The target is an HPr domain-containing protein from Desulfosarcina.

Target sequence: MEIVQGEHHCPLPNPQPSGIKNDMKPAQTITLRIVNTLGLHARSAAQLAKVAGRAKGGVWIQKNGDRADATSLLDILTLACPQGTEITVSIDDEADLETLERMAELIRSGFGE

Starting nanobody, numbered sequentially along the chain: QVQLQESGGGLVQPGGSLRLSCAASGFTFEDGTMSWVRQAPGEGREWVSRIFGILERPYYADSVKGRFTIARDNVKNTLYLLMDSLKSDDTAVYYCARPNPLGFDPLDIDYWGQGTQVTVSS

A model of the two together, with the target as the first chain:
Amino acid sequence: MEIVQGEHHCPLPNPQPSGIKNDMKPAQTITLRIVNTLGLHARSAAQLAKVAGRAKGGVWIQKNGDRADATSLLDILTLACPQGTEITVSIDDEADLETLERMAELIRSGFGE
Amino acid sequence: QVQLQESGGGLVQPGGSLRLSCAASGFTFEDGTMSWVRQAPGEGREWVSRIFGILERPYYADSVKGRFTIARDNVKNTLYLLMDSLKSDDTAVYYCARPNPLGFDPLDIDYWGQGTQVTVSS
């Protein structure tokens, strides 16, 4: 089990004045390679977004420097992740570890394609 | 075809221990989540434990936390349930199960084993 790896204390240029910081590190991340021939296309992206939509907190997919909301089909498709792409999936809330693992299982299995 | 074969059930006294095994074939075992589900006499099925394939992180129902341990051996394609501190309430048929990977209900199961009886009685 990976413990919290994205623990970065990276203050934003314009931090919020309340006591609540939005630079929260991811509770967990998993890096995976897209294995199915069609990659993250309409069907596979929709499956992934459906699983991610059960999460209580934020769920993200990152490719290089680009980050997408994993609950948004459009955001996932905009990343453009063909076969062979390395992506990082992350959750903001530890309560969503099960969601992260289901997403990882879906990706590793190639979306049944 | 997917096959799940449980073994290791039996009669045991309260406070005793048992180890259940489940031999799996017909799918890529290491890729997928595996679970144990039980059904006590006259009751519905109750999810007991789950272990994910990628992180191999175990999860347990509250009724068994601290007493049961789920484990997998990806070389032998075998799922285990190590049961300690058994109580009469643990009496049930125990099923090895392959959950639907897109399912949100822990009882949304693609493949079931035949079941093995565990009886906890003095």
């Amino acid at each position: 089990m990976e413990i919290v790896q994205g623990e970065h204390h990276c203050p934003l240029p314009n931090p919020q004045p309340s006591g609540i910081k939005n630079d929260m590190k991811p509770a967990q991340t998993i890096t995976l390679r897209i294995v199915n021939t069609l990659g993250l296309h309409a069907r596979s992206a929709a499956q992934l977004a459906k699983v991610a939509g059960r999460a209580k907190g934020g769920v993200w997919i990152q490719k290089n420097g680009d980050r997408a909301d994993a609950t948004s089909l459009l955001d996932i498709l905009t990343l453009a992740c063909p076969q062979g792409t390395e992506i990082t999936v992350s959750i903001d809330d530890e309560a969503d570890l099960e969601t992260l693992e289901r997403m990882a299982e879906l990706i590793r299995s190639g979306f049944g394609e | 075809q997917v096959q799940l074969q449980e073994s290791g059930g039996g009669l045991v006294q309260p406070g005793g221990s048992l180890r259940l095994s489940c031999a799996a074939s017909g799918f890529t075992f290491e890729d997928g989540t595996m679970s144990w589900v039980r059904q006590a006499p006259g009751e519905g099925r109750e999810w007991v434990s789950r272990i994910f394939g990628i992180l191999e992180r175990p999860y347990y129902a509250d009724s068994v936390k601290g007493r049961f341990t789920i484990a997998r051996d990806n070389v032998k394609n075998t799922l285990y349930l190590l049961m300690d501190s058994l109580k009469s309430d643990d009496t049930a048929v125990y099923y090895c199960a392959r959950p639907n990977p897109l399912g949100f209900d822990p009882l949304d199961i693609d493949y079931w084993g035949q079941g093995t009886q565990v009886t906890v009685s003095s």

All structures and binding effects described here are computed predictions rather than measurements.

## Round 1

Mutating binder Gly53 to Ala and Arg57 to Ser, both in CDR2, is predicted to improve binding. The starting nanobody cannot be placed reliably on the target, whereas this variant can. Ser57 hydrogen-bonds to target Glu101 through backbone and side chain, and Ala53 grazes target Arg108. A small hydroxyl may fit against this helix better than a long arginine, although the mutations are not tested separately. The variant becomes the template.

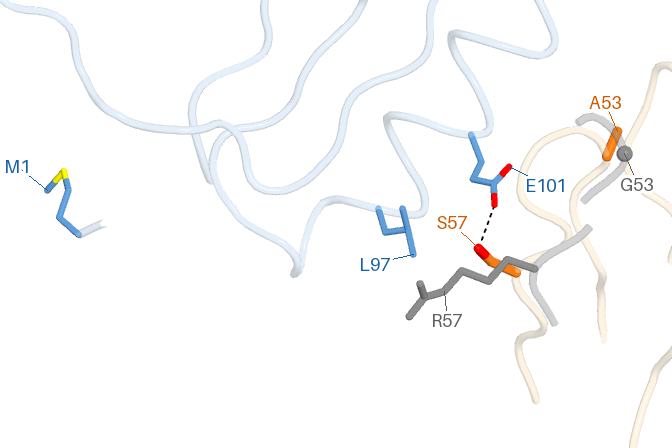
Arg57 to Ser and Gly53 to Ala, with old side chains in gray, new ones in orange, and target Met1, Leu97 and Glu101 in blue. Here and below, any dashes link polar atoms that lie close in one sampled model; the text counts only contacts that most of the models share.

## Round 2

The variant with Phe52 to His, Ala53 to Asn and Ile54 to Lys, set against the template, is a far weaker predicted binder, with no reliable placement. In the template, binder Phe52 lies against target Glu98, Glu101 and Arg102, and binder Ile54 against target Ile30, Ala104 and Arg108. Making this CDR2 stretch polar plausibly sacrifices that packing and brings a positive charge near target Arg108.

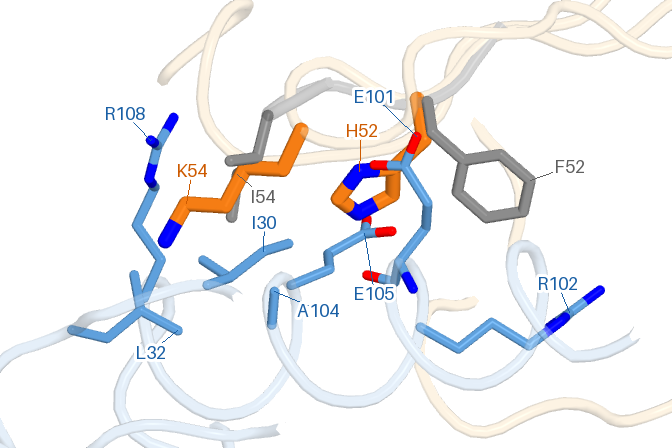
Ile54 to Lys and Phe52 to His, overlaid on the template pose, with target Ile30, Glu101, Arg102, Ala104 and Arg108.

## Round 3

For Gly32 to Lys and Thr33 to Lys in CDR1, with Phe52 to Arg, the computed effect on binding is strongly unfavorable. No dependable complex emerges. The mutations remove the threonine that hydrogen-bonds to target Glu105 and the ring that covers target Glu98 and Glu101. Although these partners are acidic, long cationic side chains may not fit where the binder approaches so closely.

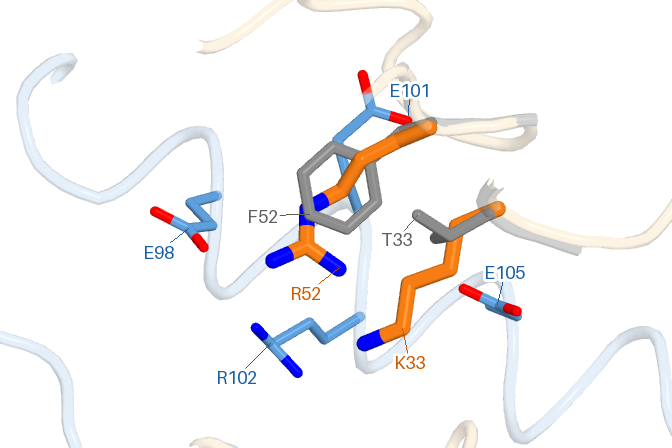
Phe52 to Arg and Thr33 to Lys, overlaid on the template pose, with target Glu98, Glu101, Arg102 and Glu105.

## Round 4

Combining Phe52 to Trp, Ala53 to Val and, in CDR3, Leu102 to Trp is expected to impair binding severely. The binding mode becomes uncertain. In the template, binder Leu102 rests on target Gln47 and Leu106, and binder Phe52 already meets the target helix. All three replacements are hydrophobic but larger, which suggests crowding.

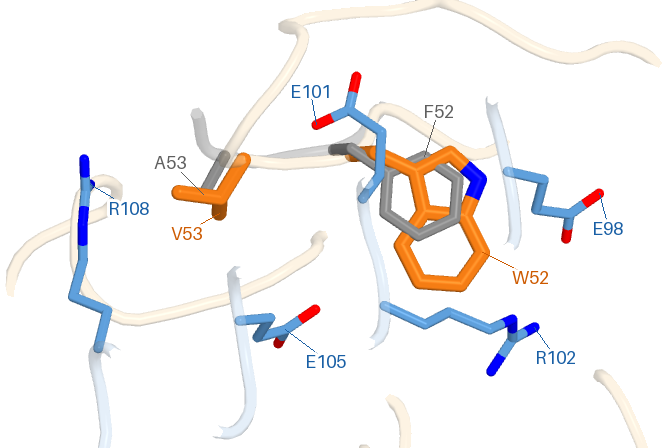
Phe52 to Trp and Ala53 to Val, overlaid on the template pose, with target Glu98, Glu101, Arg102, Glu105 and Arg108.

## Round 5

The variant with Arg50 to Gln in CDR2, and Gly103 to Gln and Phe104 to Arg in CDR3, is predicted to bind about as well as the template. Gln50 gives up a salt bridge to target Glu98 but also removes a like charge near target Arg102. Gln103 loses the backbone hydrogen bond to that arginine. Binder Arg104 leaves target Val51 but still lies along target Arg54, despite their shared charge. Relief at position 50 may offset the losses, and the template is retained.

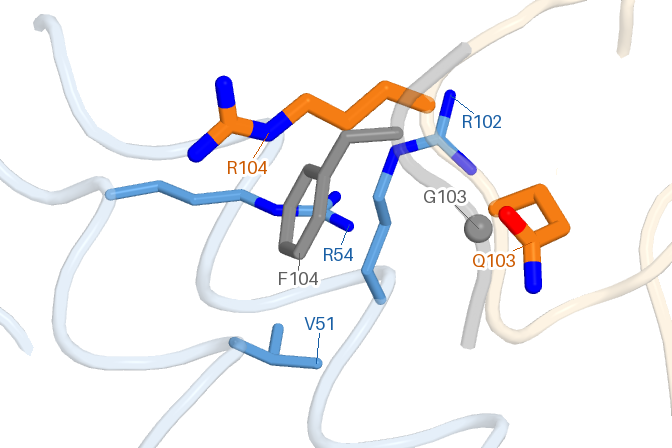
Phe104 to Arg and Gly103 to Gln, with target Val51, Arg54 and Arg102.

## Round 6

The modelled effect of Glu56 to Arg, Ser57 to Arg and Phe104 to Pro on binding is unfavorable. Arg56 finds no lasting partner, and Arg57 trades hydrogen bonding to target Glu101 for contact with target Leu97. Pro104 reaches target Arg54 but not Val51, and neighboring binder Gly103 loses its backbone bond to target Arg102. Weaker anchoring of both loops is a likely explanation.

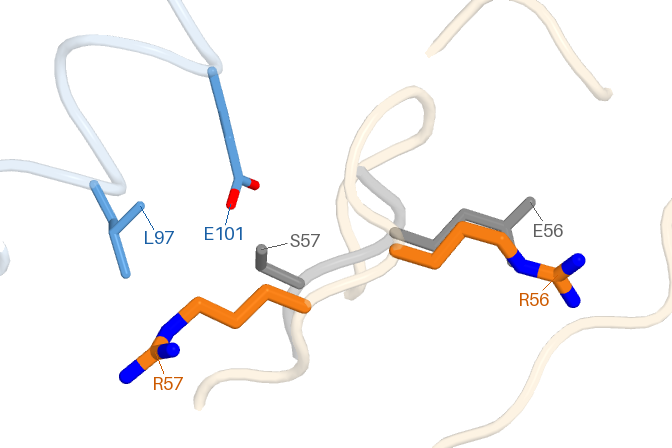
Ser57 to Arg and Glu56 to Arg, with target Leu97 and Glu101.

## Round 7

Together, Gly32 to Tyr, Ser57 to Arg and Pro106 to Leu are predicted to impair binding. Tyr32 gains contact with target Ser109, while binder position 106 in CDR3 stays off the interface. Arg57 again rests on target Leu97 instead of bonding to Glu101, making it the likeliest liability.

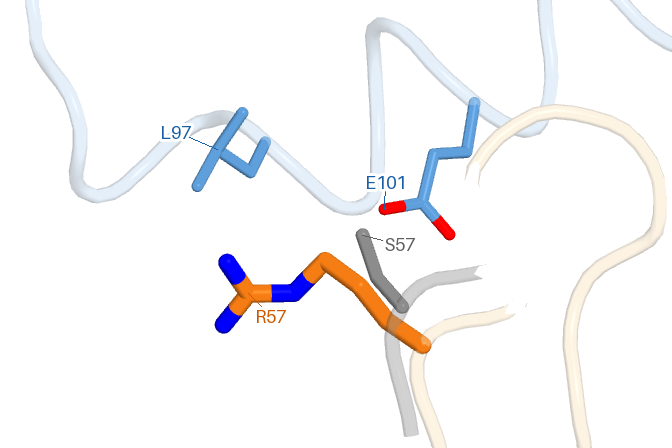
Ser57 to Arg, with target Leu97 and Glu101.

## Round 8

Compared with the template, the variant with Phe52 to Met, Ala53 to Ser and Ile54 to Arg is a much weaker predicted binder, and it cannot be docked with confidence. As in round 2, the phenyl ring is gone and a cation replaces the isoleucine beside target Ile30, Ala104 and Arg108, a partly nonpolar, partly positive patch that probably suits it poorly.

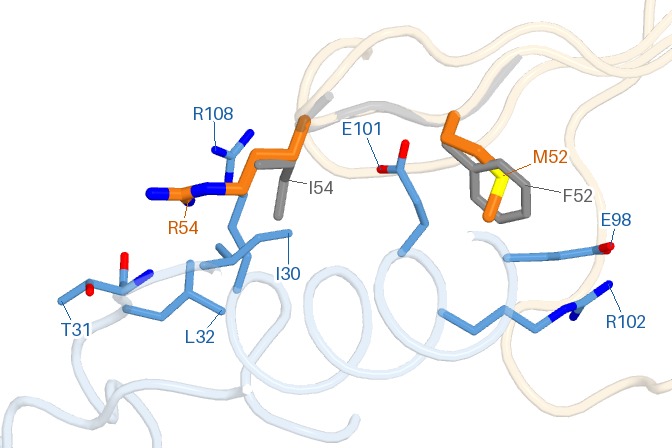
Ile54 to Arg and Phe52 to Met, overlaid on the template pose, with target Ile30, Glu98, Glu101, Arg102 and Arg108.

## Round 9

For Arg50 to Tyr with Ile54 to Leu, the computed effect on binding is essentially null. Tyr50 replaces the salt bridge with hydrogen bonds to target Glu98 and Arg102. Leu54 keeps contact with target Ile30 but not Ala104 or Arg108. In CDR3, Pro101 gains target Ser109, Leu102 moves from target Leu106 to Phe111, and Gly103 loses its backbone bond. These exchanges appear to balance, and the template is unchanged.

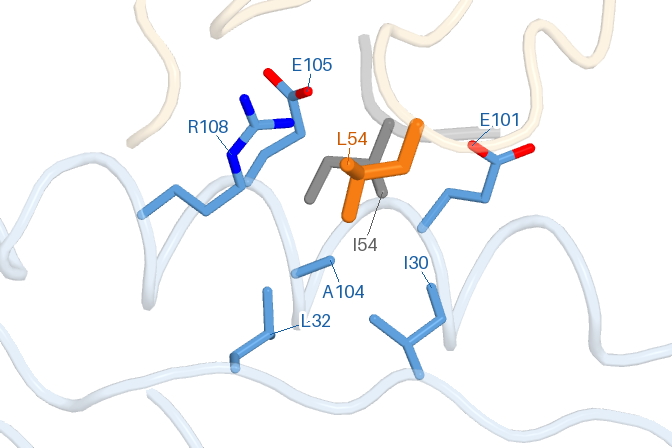
Ile54 to Leu, with target Ile30, Leu32, Ala104 and Arg108.

## Round 10

Mutating Asp31 to Gln in CDR1, with Leu55 to Asn and Glu56 to Met in CDR2, is predicted to improve binding. Gln31 settles against target Arg108, which the aspartate only brushed. Asn55 merely skims target Gln28, giving up the leucine's packing on target Gln28, Ile30 and Glu101 and its backbone bond to Glu101. Met56 has no steady contact.

The pose shifts: binder Thr33 gains hydrogen bonding to target Glu101 as its side chain releases Glu105, binder Phe52 moves from target Arg102 toward Leu97, and binder Arg50 no longer sits near target Arg102. Reduced repulsion, including removal of binder Glu56 from beside target Glu101, may contribute, but the contacts do not clearly explain the gain. This variant becomes the template.

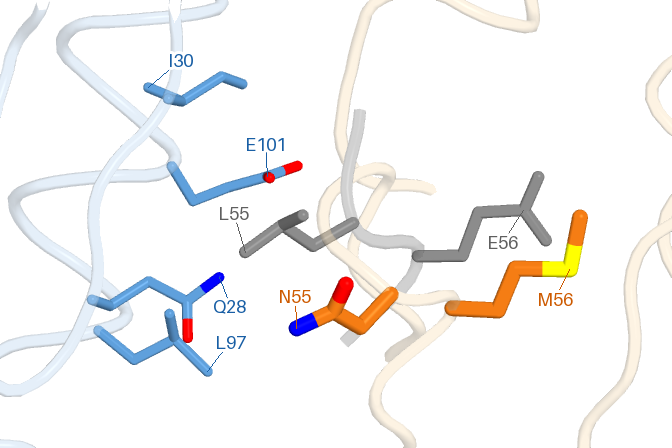
Leu55 to Asn and Glu56 to Met, with target Gln28, Ile30, Leu97 and Glu101.

## Round 11

The variant with Tyr59 to Val, Pro101 to Lys and Phe104 to Gln is a weaker predicted binder than the new template. Binder Phe104 spans target Val51, Arg54, Glu98, Thr99 and Arg102, whereas glutamine keeps only Arg54. Val59, in CDR2, loses a light contact with target Leu97. The salt bridge from binder Arg98 to target Glu105 and the Gly103 backbone bond also disappear. New contacts, from Lys101 to target Ser109 and from the binder Leu102 backbone to target Arg54, apparently do not compensate.

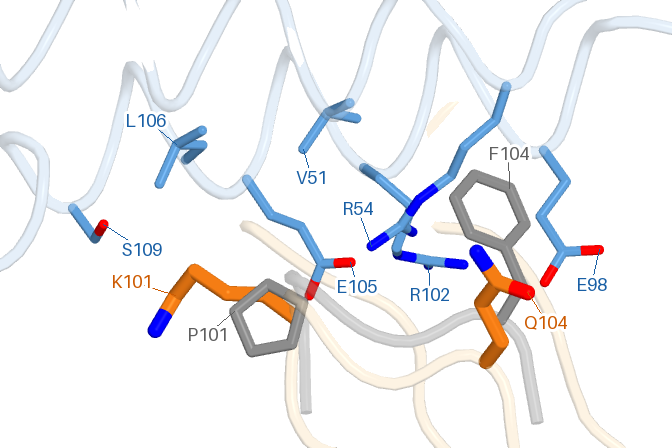
Pro101 to Lys and Phe104 to Gln, with target Val51, Arg54, Arg102, Glu105, Leu106 and Ser109.

## Round 12

The predicted effect of Gly32 to Lys with Tyr59 to Trp on binding is strongly unfavorable, leaving no trustworthy pose. The original residues make only glancing contacts, Gly32 with target Glu101 and Glu105 and Tyr59 with target Leu97. Lost contacts therefore explain little, and added bulk may be responsible.

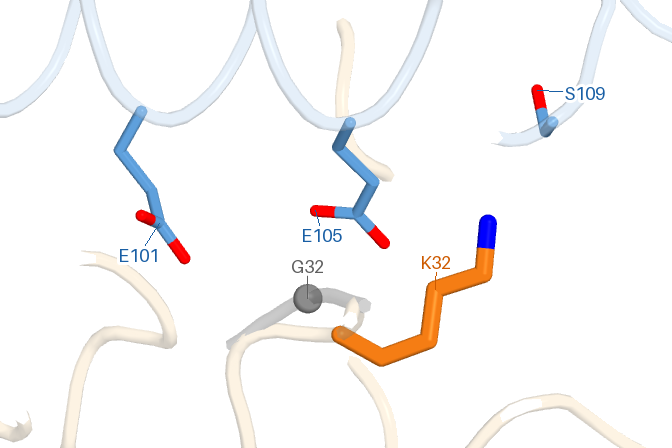
Gly32 to Lys, overlaid on the template pose, with target Glu101, Glu105 and Ser109.

## Round 13

Phe52 to Tyr with Tyr59 to Asn is expected to impair binding. Tyr52 covers target Leu97, Glu98 and Glu101 as phenylalanine does, without adding a hydrogen bond, and Asn59 falls out of contact. Binder Arg98 loses its salt bridge to target Glu105, and binder Pro101 leaves target Leu106. The cost may lie in these indirect changes and cannot be assigned to either mutation.

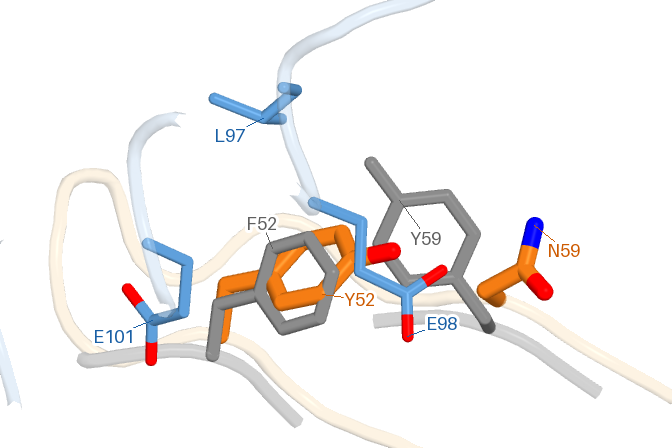
Phe52 to Tyr and Tyr59 to Asn, with target Leu97, Glu98 and Glu101.

## Round 14

Set against the template, the variant with Asn55 to Tyr and Ser57 to Asp is modelled as a far weaker binder with no settled orientation. In the template, these positions only brush target Gln28 and Leu97, respectively. The aspartate may be repelled by the acidic face of the helix, or the tyrosine may crowd the adjacent target strand.

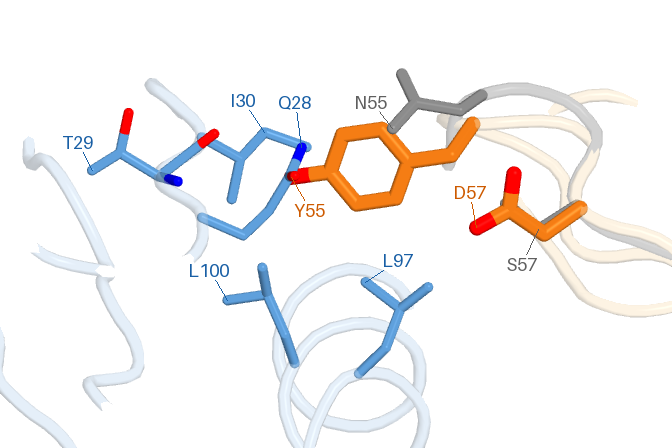
Asn55 to Tyr and Ser57 to Asp, overlaid on the template pose, with target Gln28, Ile30, Leu97 and Leu100.

## Round 15

For Ser57 to Arg, Leu102 to Pro and Phe104 to Tyr, the computed effect on binding is highly unfavorable. No reliable complex is found. Proline removes the leucine that meets target Leu106 and could distort CDR3, while the added hydroxyl may not fit among target Val51, Arg54 and Arg102. Binder Arg57, present in earlier weaker variants, may also contribute.

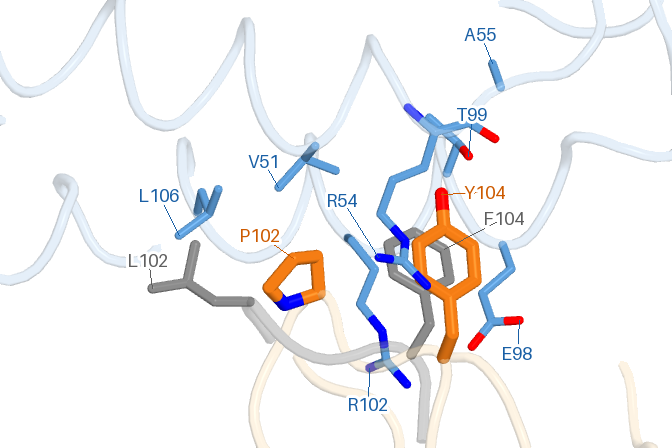
Phe104 to Tyr and Leu102 to Pro, overlaid on the template pose, with target Val51, Arg54, Arg102 and Leu106.

## Round 16

Gln31 to Asp, Phe52 to Tyr and Asn55 to Leu together are predicted to improve binding. Two of these restore starting residues, and the pose shifts again. Asp31 now forms a salt bridge with target Arg108 and touches Ser109. Tyr52 hydrogen-bonds to target Glu98 while covering Glu98, Glu101 and Arg102. Leu55 regains packing and a backbone bond with target Glu101, and binder Thr33 and Ala53 move their hydrogen bonds from target Glu101 to Glu105.

The same tyrosine makes no such bond in round 13, so its value seems to depend on its neighbors and the pose. The variant becomes the template.

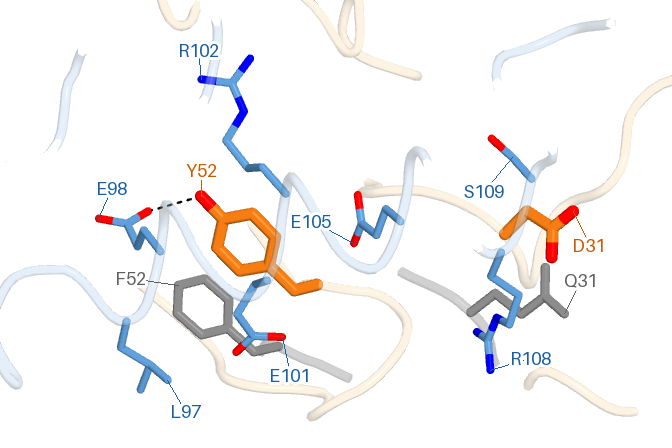
Phe52 to Tyr and Gln31 to Asp, with target Glu98, Glu101, Arg102, Arg108 and Ser109.

## Round 17

The variant with Leu55 to Trp, Ser57 to Arg and Tyr59 to Pro is a far weaker predicted binder than this template and has no dependable placement. In the template, binder Leu55 and Ser57 both hydrogen-bond to target Glu101, and binder Tyr59 rests on target Glu98. Two bulky side chains and a backbone-restricting proline probably disrupt this edge of CDR2.

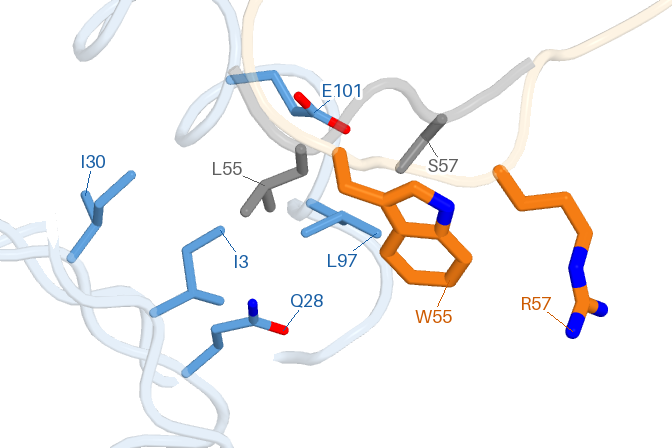
Leu55 to Trp and Ser57 to Arg, overlaid on the template pose, with target Gln28, Ile30, Leu97 and Glu101.

## Final design and target preferences

The best design is the round 16 variant, which differs from the start by Phe52 to Tyr, Gly53 to Ala, Glu56 to Met and Arg57 to Ser. Its predicted binding is far better than that of the starting nanobody, and its interface is modelled with moderate confidence.

Final sequence: QVQLQESGGGLVQPGGSLRLSCAASGFTFEDGTMSWVRQAPGEGREWVSRIYAILMSPYYADSVKGRFTIARDNVKNTLYLLMDSLKSDDTAVYYCARPNPLGFDPLDIDYWGQGTQVTVSS

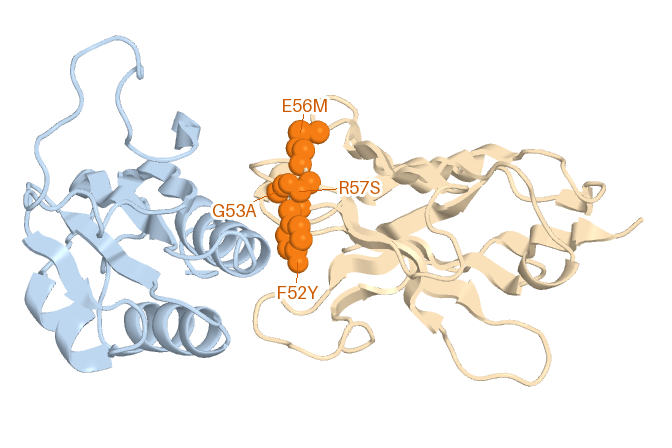
The whole final complex, with the target in pale blue, the binder in pale orange and side chains that differ from the start as orange spheres.

The predictions favor a binder that follows the charged target helix from Glu98 to Ser109 with hydrogen bonds and close packing. In CDR1, acidic Asp31 pairs with target Arg108, and the Thr33 hydroxyl with target Glu105. In CDR2, they favor Phe or Tyr at 52 over target Glu98 to Arg102, a small Ala at 53, an aliphatic Ile or Leu at 54, and Leu55 and a small polar Ser57 at target Glu101. Binder Tyr59 is best retained. Binder Arg50 pairs with target Glu98, although variants with Gln or Tyr there fare about equally.

In CDR3, the backbones of Pro101 and Gly103 hold target Arg102, and hydrophobic Leu102 and Phe104 extend the interface to the helix bearing target Gln47, Val51 and Arg54. Of the replacements at binder position 104, only arginine appears in a variant that matches its template.

The predictions disfavor Arg at binder position 57, long cations at 32, 33, 52 or 54, and Trp or Pro at the contact positions where they are tried. Because the mutations always come in groups, these preferences are inferred from combinations. Taken together, they suggest that the target's glutamates are better met by hydroxyls and backbone groups than by added positive charge.